# Mutating a nanobody against an octopus F5/8 type C domain-containing protein

The starting design is a 115-residue nanobody (VHH) that sits mostly against loops of its target, an F5/8 type C domain-containing protein from Octopus. All structures and binding effects described here come from computation, and none has been measured in a laboratory.

Target sequence, possibly a single domain of the protein: MLDLALSENGTKIGLATSSDEEYPPENIIDGKTETFWTMTGLFPQEFVLSFPSLMEINEIAILCCNVADLRIESSMKSSLDNDDWNFLAESTLPMLESELTEEKFLVNAKVQYLRFLILSGHDSFASVHKVTINGTSVR

Starting nanobody: EVQLVESGGGLVQAGESLRLSCAASGSSGIILMMGWYRQPPGKQREGVAAITNGGTELYAESVKGRFAISKANAKNTVYLQMNSLRPEDTAVYYCKVLQQTRLYWGQGTQVTVSS

Residues are numbered sequentially along each chain, not by an antibody scheme.

The binder's CDR2 covers an aromatic patch. Its Ala50 and Leu58 rest against target Phe125, while Thr52, Gly54 and Thr56 gather around target Tyr23. In CDR1, Leu32 and Met33 meet target Glu34 and Phe36, respectively.

CDR3 follows the target loop from Glu97 to Leu100, with backbone hydrogen bonds joining binder Thr101 to target Leu100 and binder Leu103 to target Ser98. From the framework, Arg45 forms a salt bridge with target Glu97, Trp105 hydrogen-bonds to that residue's backbone, and Tyr37 touches target Asp123.

## Variant 1: Ala50Tyr

Ala50Tyr, in CDR2, is expected to give a weaker binder than the starting design. Alanine's methyl group contacts target Phe125, whereas the tyrosine complex cannot be modelled reliably. A rigid ring may be too bulky for this space, and the mutation is dropped.

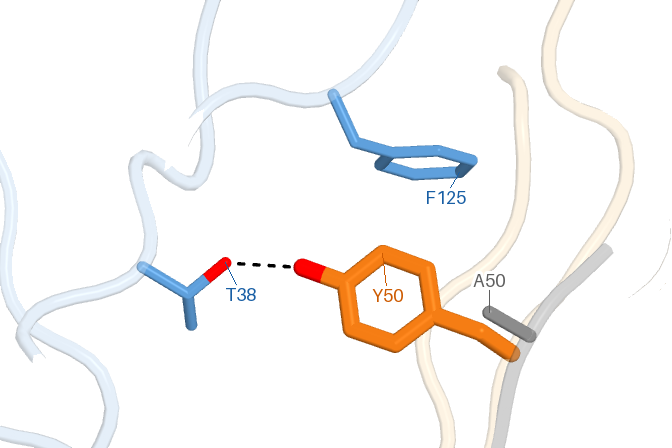
Ala50Tyr beside target Thr38 and Phe125, with the old side chain in gray, the new one in orange and target residues in blue. Only one of the repeated predictions is pictured each time, with dashes for its possible hydrogen bonds; the text follows the consensus of the predictions, so the two can differ.

## Variant 2: Leu98Val

With Leu98Val in CDR3, the prediction is again a weaker binder than the start. Leucine lies against target Leu100, and the shorter valine may not reach it as well, though this variant's placement is too uncertain to tell. The starting design remains the current lead.

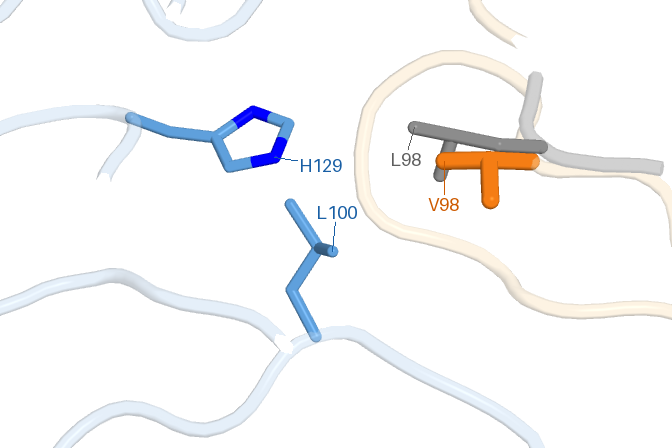
Leu98Val with target Leu100 and His129.

## Variant 3: Ala50Met

The Ala50Met variant is expected to be a stronger binder and becomes the current lead. Methionine has the same partner as alanine, target Phe125. Its long, flexible, nonpolar chain plausibly covers the ring more fully while bending to fit the space.

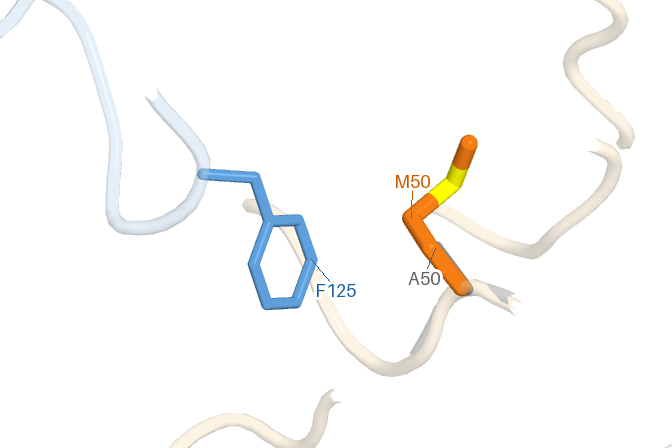
Ala50Met next to target Phe125.

## Variant 4: Leu103Tyr

A much weaker binder than the current lead is expected from Leu103Tyr in CDR3. Leucine nestles along target Glu97, Ser98 and Glu99 and shares a backbone hydrogen bond with Ser98. No dependable arrangement emerges for tyrosine, whose larger ring may disturb this close approach. Leucine stays.

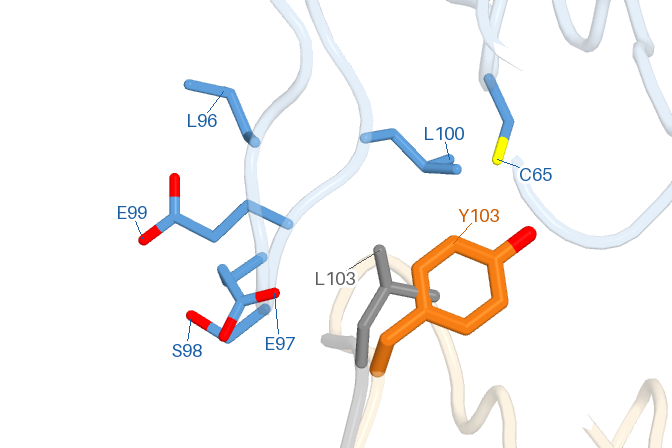
Leu103Tyr with target Cys65 and the stretch from Leu96 to Leu100.

## Variant 5: Leu98Pro

Leu98Pro is predicted to make a far weaker binder and is set aside. The model cannot settle on a docking, so the fate of the contact with target Leu100 is unknown. Proline lacks both leucine's reach and a backbone amide hydrogen, and it could distort the base of CDR3.

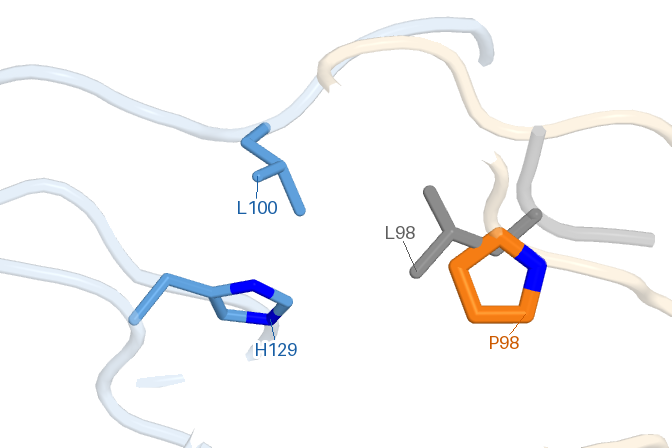
Leu98Pro near target Leu100 and His129.

## Variant 6: Leu98Tyr

The Leu98Tyr variant is also expected to be a much weaker binder. A large ring with a polar tip replaces the aliphatic partner of target Leu100, and the resulting complex is uncertain. Since both smaller and larger residues fare worse, the site seems to favor leucine's shape, which the current lead keeps.

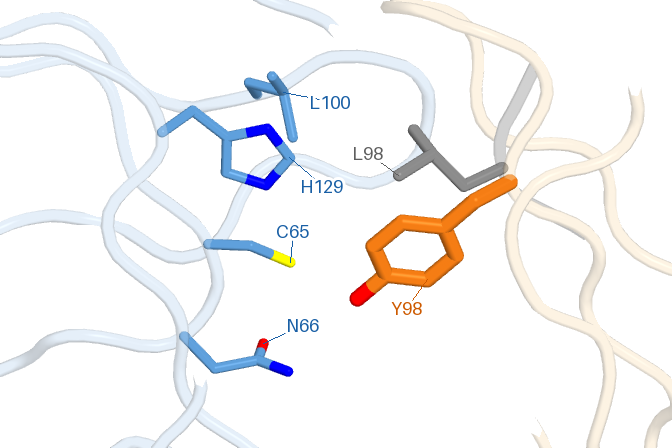
Leu98Tyr among target Cys65, Asn66, Leu100 and His129.

## Variant 7: Met50Val

Met50Val yields what is expected to be a far weaker binder, so methionine is retained. The current lead's contact with target Phe125 has no trustworthy counterpart in the valine model. Hydrophobicity alone appears insufficient: valine is short and branches near the backbone, so it may add bulk where there is little room.

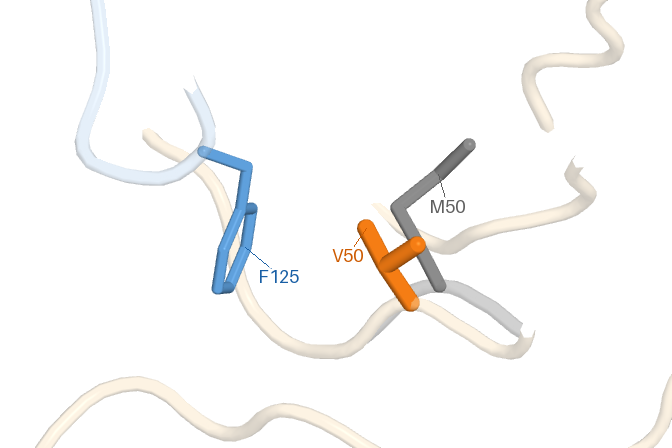
Met50Val beside target Phe125.

## Variant 8: Tyr59Ser

Tyr59Ser, in CDR2, leaves predicted binding about the same, and the current lead is unchanged. Tyrosine and serine both only graze target Phe125, which suggests that this side chain contributes little to the interface.

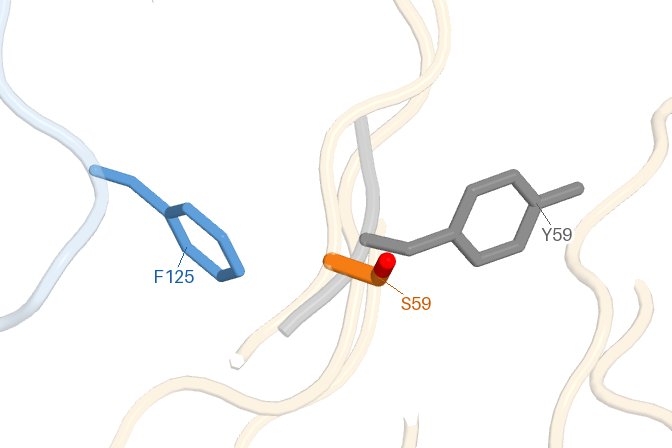
Tyr59Ser with target Phe125.

## Variant 9: Gly54Lys

A stronger binder is expected from Gly54Lys in CDR2, which joins Met50 in the current lead. Glycine offers only a backbone hydrogen bond to target Tyr23. Lysine preserves it and lays its side chain against target Glu22 and Tyr23, while neighboring binder Asn53 gains a hydrogen bond to Tyr23.

Lysine's methylene groups suit an aromatic neighbor, and its positive charge may complement this acidic loop, although no salt bridge is modelled.

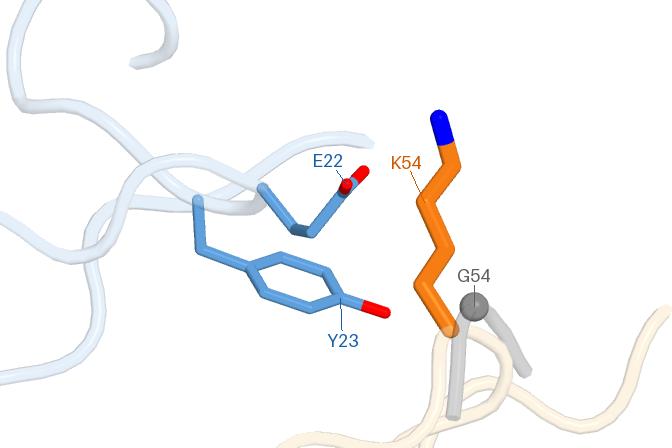
Gly54Lys alongside target Glu22 and Tyr23.

## Variant 10: Thr101Pro

With Thr101Pro in CDR3, the nanobody is expected to be a much weaker binder, and the mutation is discarded. Threonine touches target Leu100 and pairs with it backbone to backbone. The proline variant cannot be placed with confidence, but its constrained backbone and missing amide hydrogen could well disrupt that pairing.

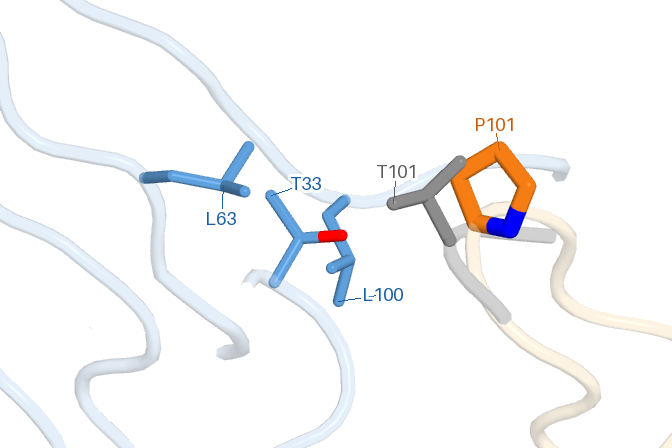
Thr101Pro with target Thr33, Leu63 and Leu100.

## Variant 11: Thr101Ser

Thr101Ser is expected to give a weaker binder, so threonine stays. Serine keeps both the backbone hydrogen bond and the packing with target Leu100, so the contacts do not explain the loss. Threonine's branched side chain may help hold the backbone in an extended shape.

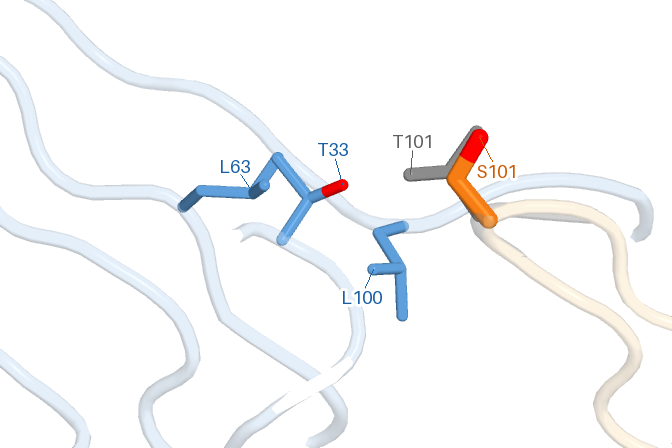
Thr101Ser near target Thr33, Leu63 and Leu100.

## Variant 12: Leu103Tyr

Made on the current lead, which now carries Lys54, Leu103Tyr is again expected to be a far weaker binder and is not kept. This time the model is interpretable. Tyrosine retains leucine's contacts and also reaches target Cys65 and Leu100, but binder Arg102 loses its hydrogen bond to the backbone of target Ser98.

The ring may be nudging CDR3 out of its preferred fit. Touching more of the target does not by itself improve a design.

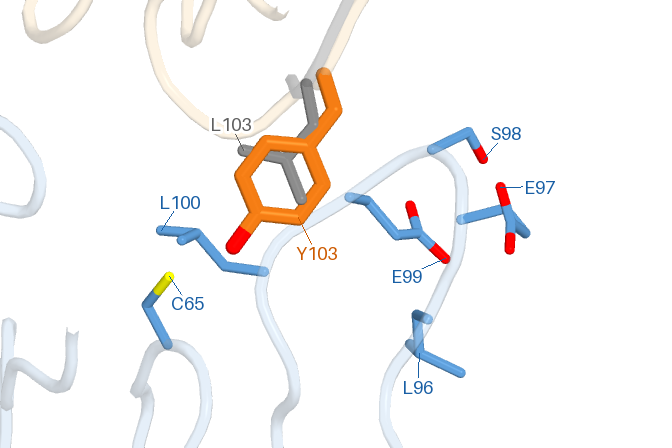
Leu103Tyr beside target Cys65 and residues Leu96 through Leu100.

## Variant 13: Leu58Met

The CDR2 variant Leu58Met is expected to be a comparable binder and does not replace the current lead. Either side chain leans on target Phe125, so two nonpolar residues of similar size appear interchangeable here.

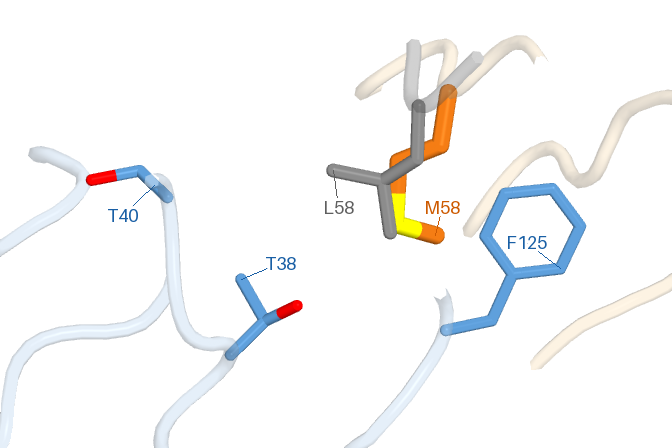
Leu58Met with target Thr38, Thr40 and Phe125.

## Variant 14: Thr52Met

Thr52Met, in CDR2, is expected to produce a stronger binder and is carried forward with Met50 and Lys54. Threonine hydrogen-bonds to target Tyr23 and touches both Tyr23 and Phe36. Methionine gives up the hydrogen bond, stays against both rings and extends to target Thr38.

Fuller nonpolar packing probably outweighs the lost bond, perhaps because binder Asn53 and Lys54 still give Tyr23 polar partners.

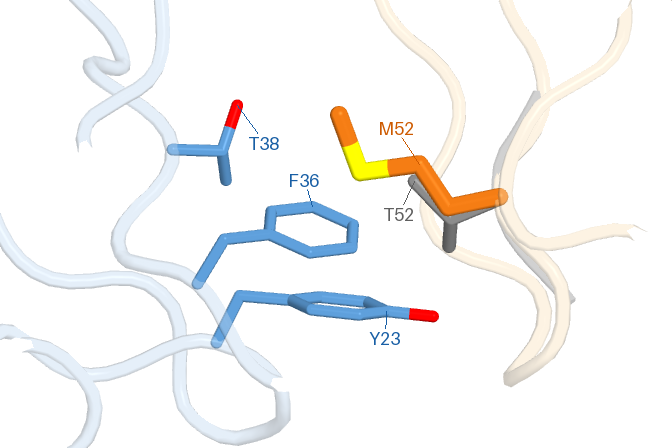
Thr52Met among target Tyr23, Phe36 and Thr38.

## Variant 15: Arg102Ser

Neither a stronger nor a weaker binder is expected from Arg102Ser in CDR3, and the current lead keeps arginine. Its hydrogen bond to the backbone of target Ser98 gives way to faint contact between serine and target Ser98 and Glu99. That bond therefore seems dispensable, and its loss alone is unlikely to explain the Leu103Tyr result.

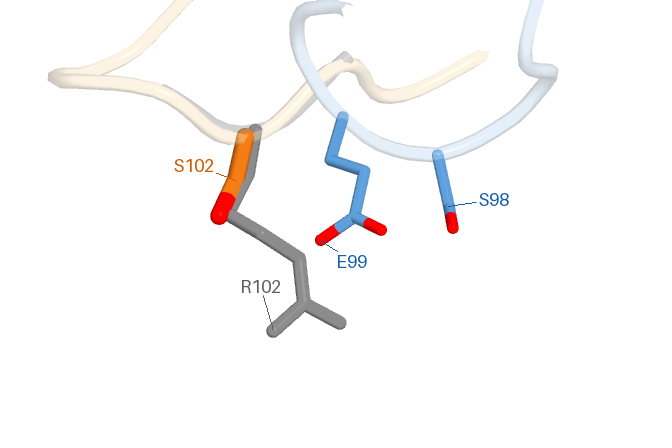
Arg102Ser next to target Ser98 and Glu99.

## Variant 16: Met50Ala

The reversion Met50Ala is expected to be a weaker binder and is not adopted. Alanine still touches target Phe125, but binder Met33 loses contact with target Phe36, and binder Tyr37 loses the contact it has with Phe125 in the current lead. Methionine may thus help seat the surrounding residues as well as making its own contact.

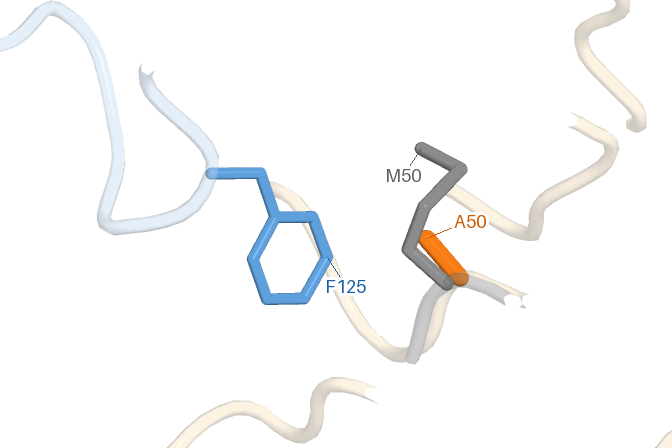
Met50Ala with target Phe125.

## Variant 17: Leu98Phe

For Leu98Phe, the expectation is a much weaker binder, and the current lead stands. Replacing the leucine beside target Leu100 again leaves the binding geometry unresolved. Phenylalanine lacks tyrosine's hydroxyl yet also fares badly, which points to the ring's bulk or shape more than to polarity.

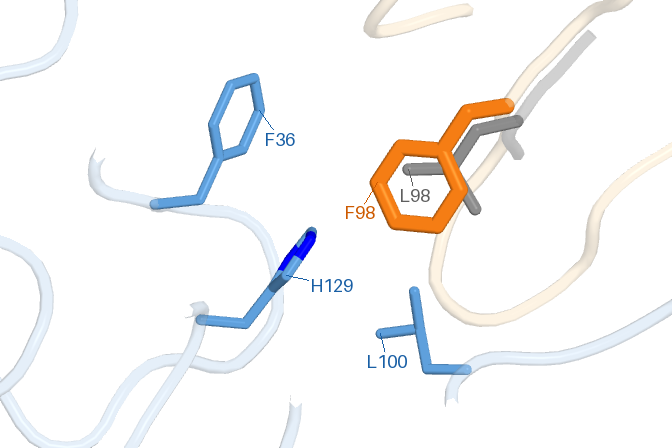
Leu98Phe near target Phe36, Leu100 and His129.

## The final design: Ala50Met + Thr52Met + Gly54Lys

The best design overall carries three CDR2 mutations. It is expected to be a far stronger binder than the start, and its interface is modelled with confidence.

Final nanobody: EVQLVESGGGLVQAGESLRLSCAASGSSGIILMMGWYRQPPGKQREGVAMIMNKGTELYAESVKGRFAISKANAKNTVYLQMNSLRPEDTAVYYCKVLQQTRLYWGQGTQVTVSS

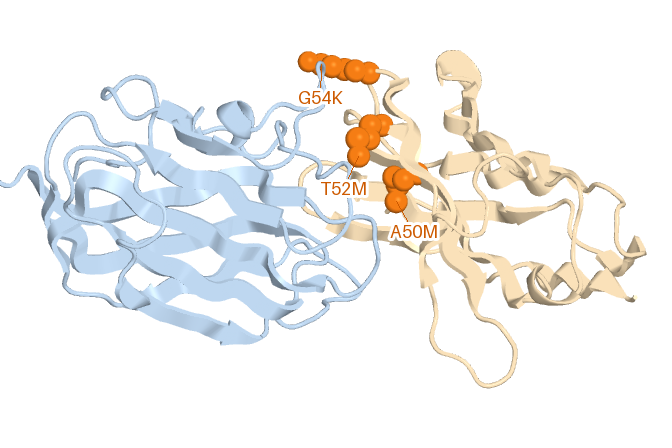
The whole final complex, with the target in pale blue, the binder in pale orange and the side chains from Ala50Met + Thr52Met + Gly54Lys as orange spheres.

## What this target wants from a binder

At the target's aromatic patch, the predictions favor long, flexible side chains in CDR2: Met50 against target Phe125, Met52 across target Tyr23, Phe36 and Thr38, and Lys54 beside target Glu22 and Tyr23. Polar contacts surround this packing in the final model. Binder Asn53 hydrogen-bonds to target Tyr23, binder Thr56 to target Asp20, and binder Tyr37 to target Asn66 and Asp123, while binder Arg45 pairs with target Glu97. None of these four binder residues is mutated, so their individual importance is unknown.

Along the target loop from Glu97 to Leu100, the predictions favor keeping CDR3's backbone pairing, with leucine at binder positions 98 and 103 and threonine at 101. Binder positions 58, 59 and 102 each tolerate the one substitution tried.

The predictions disfavor aromatic rings at binder positions 50, 98 and 103, proline at 98 and 101, and shorter side chains in place of Met50, Leu98 or Thr101.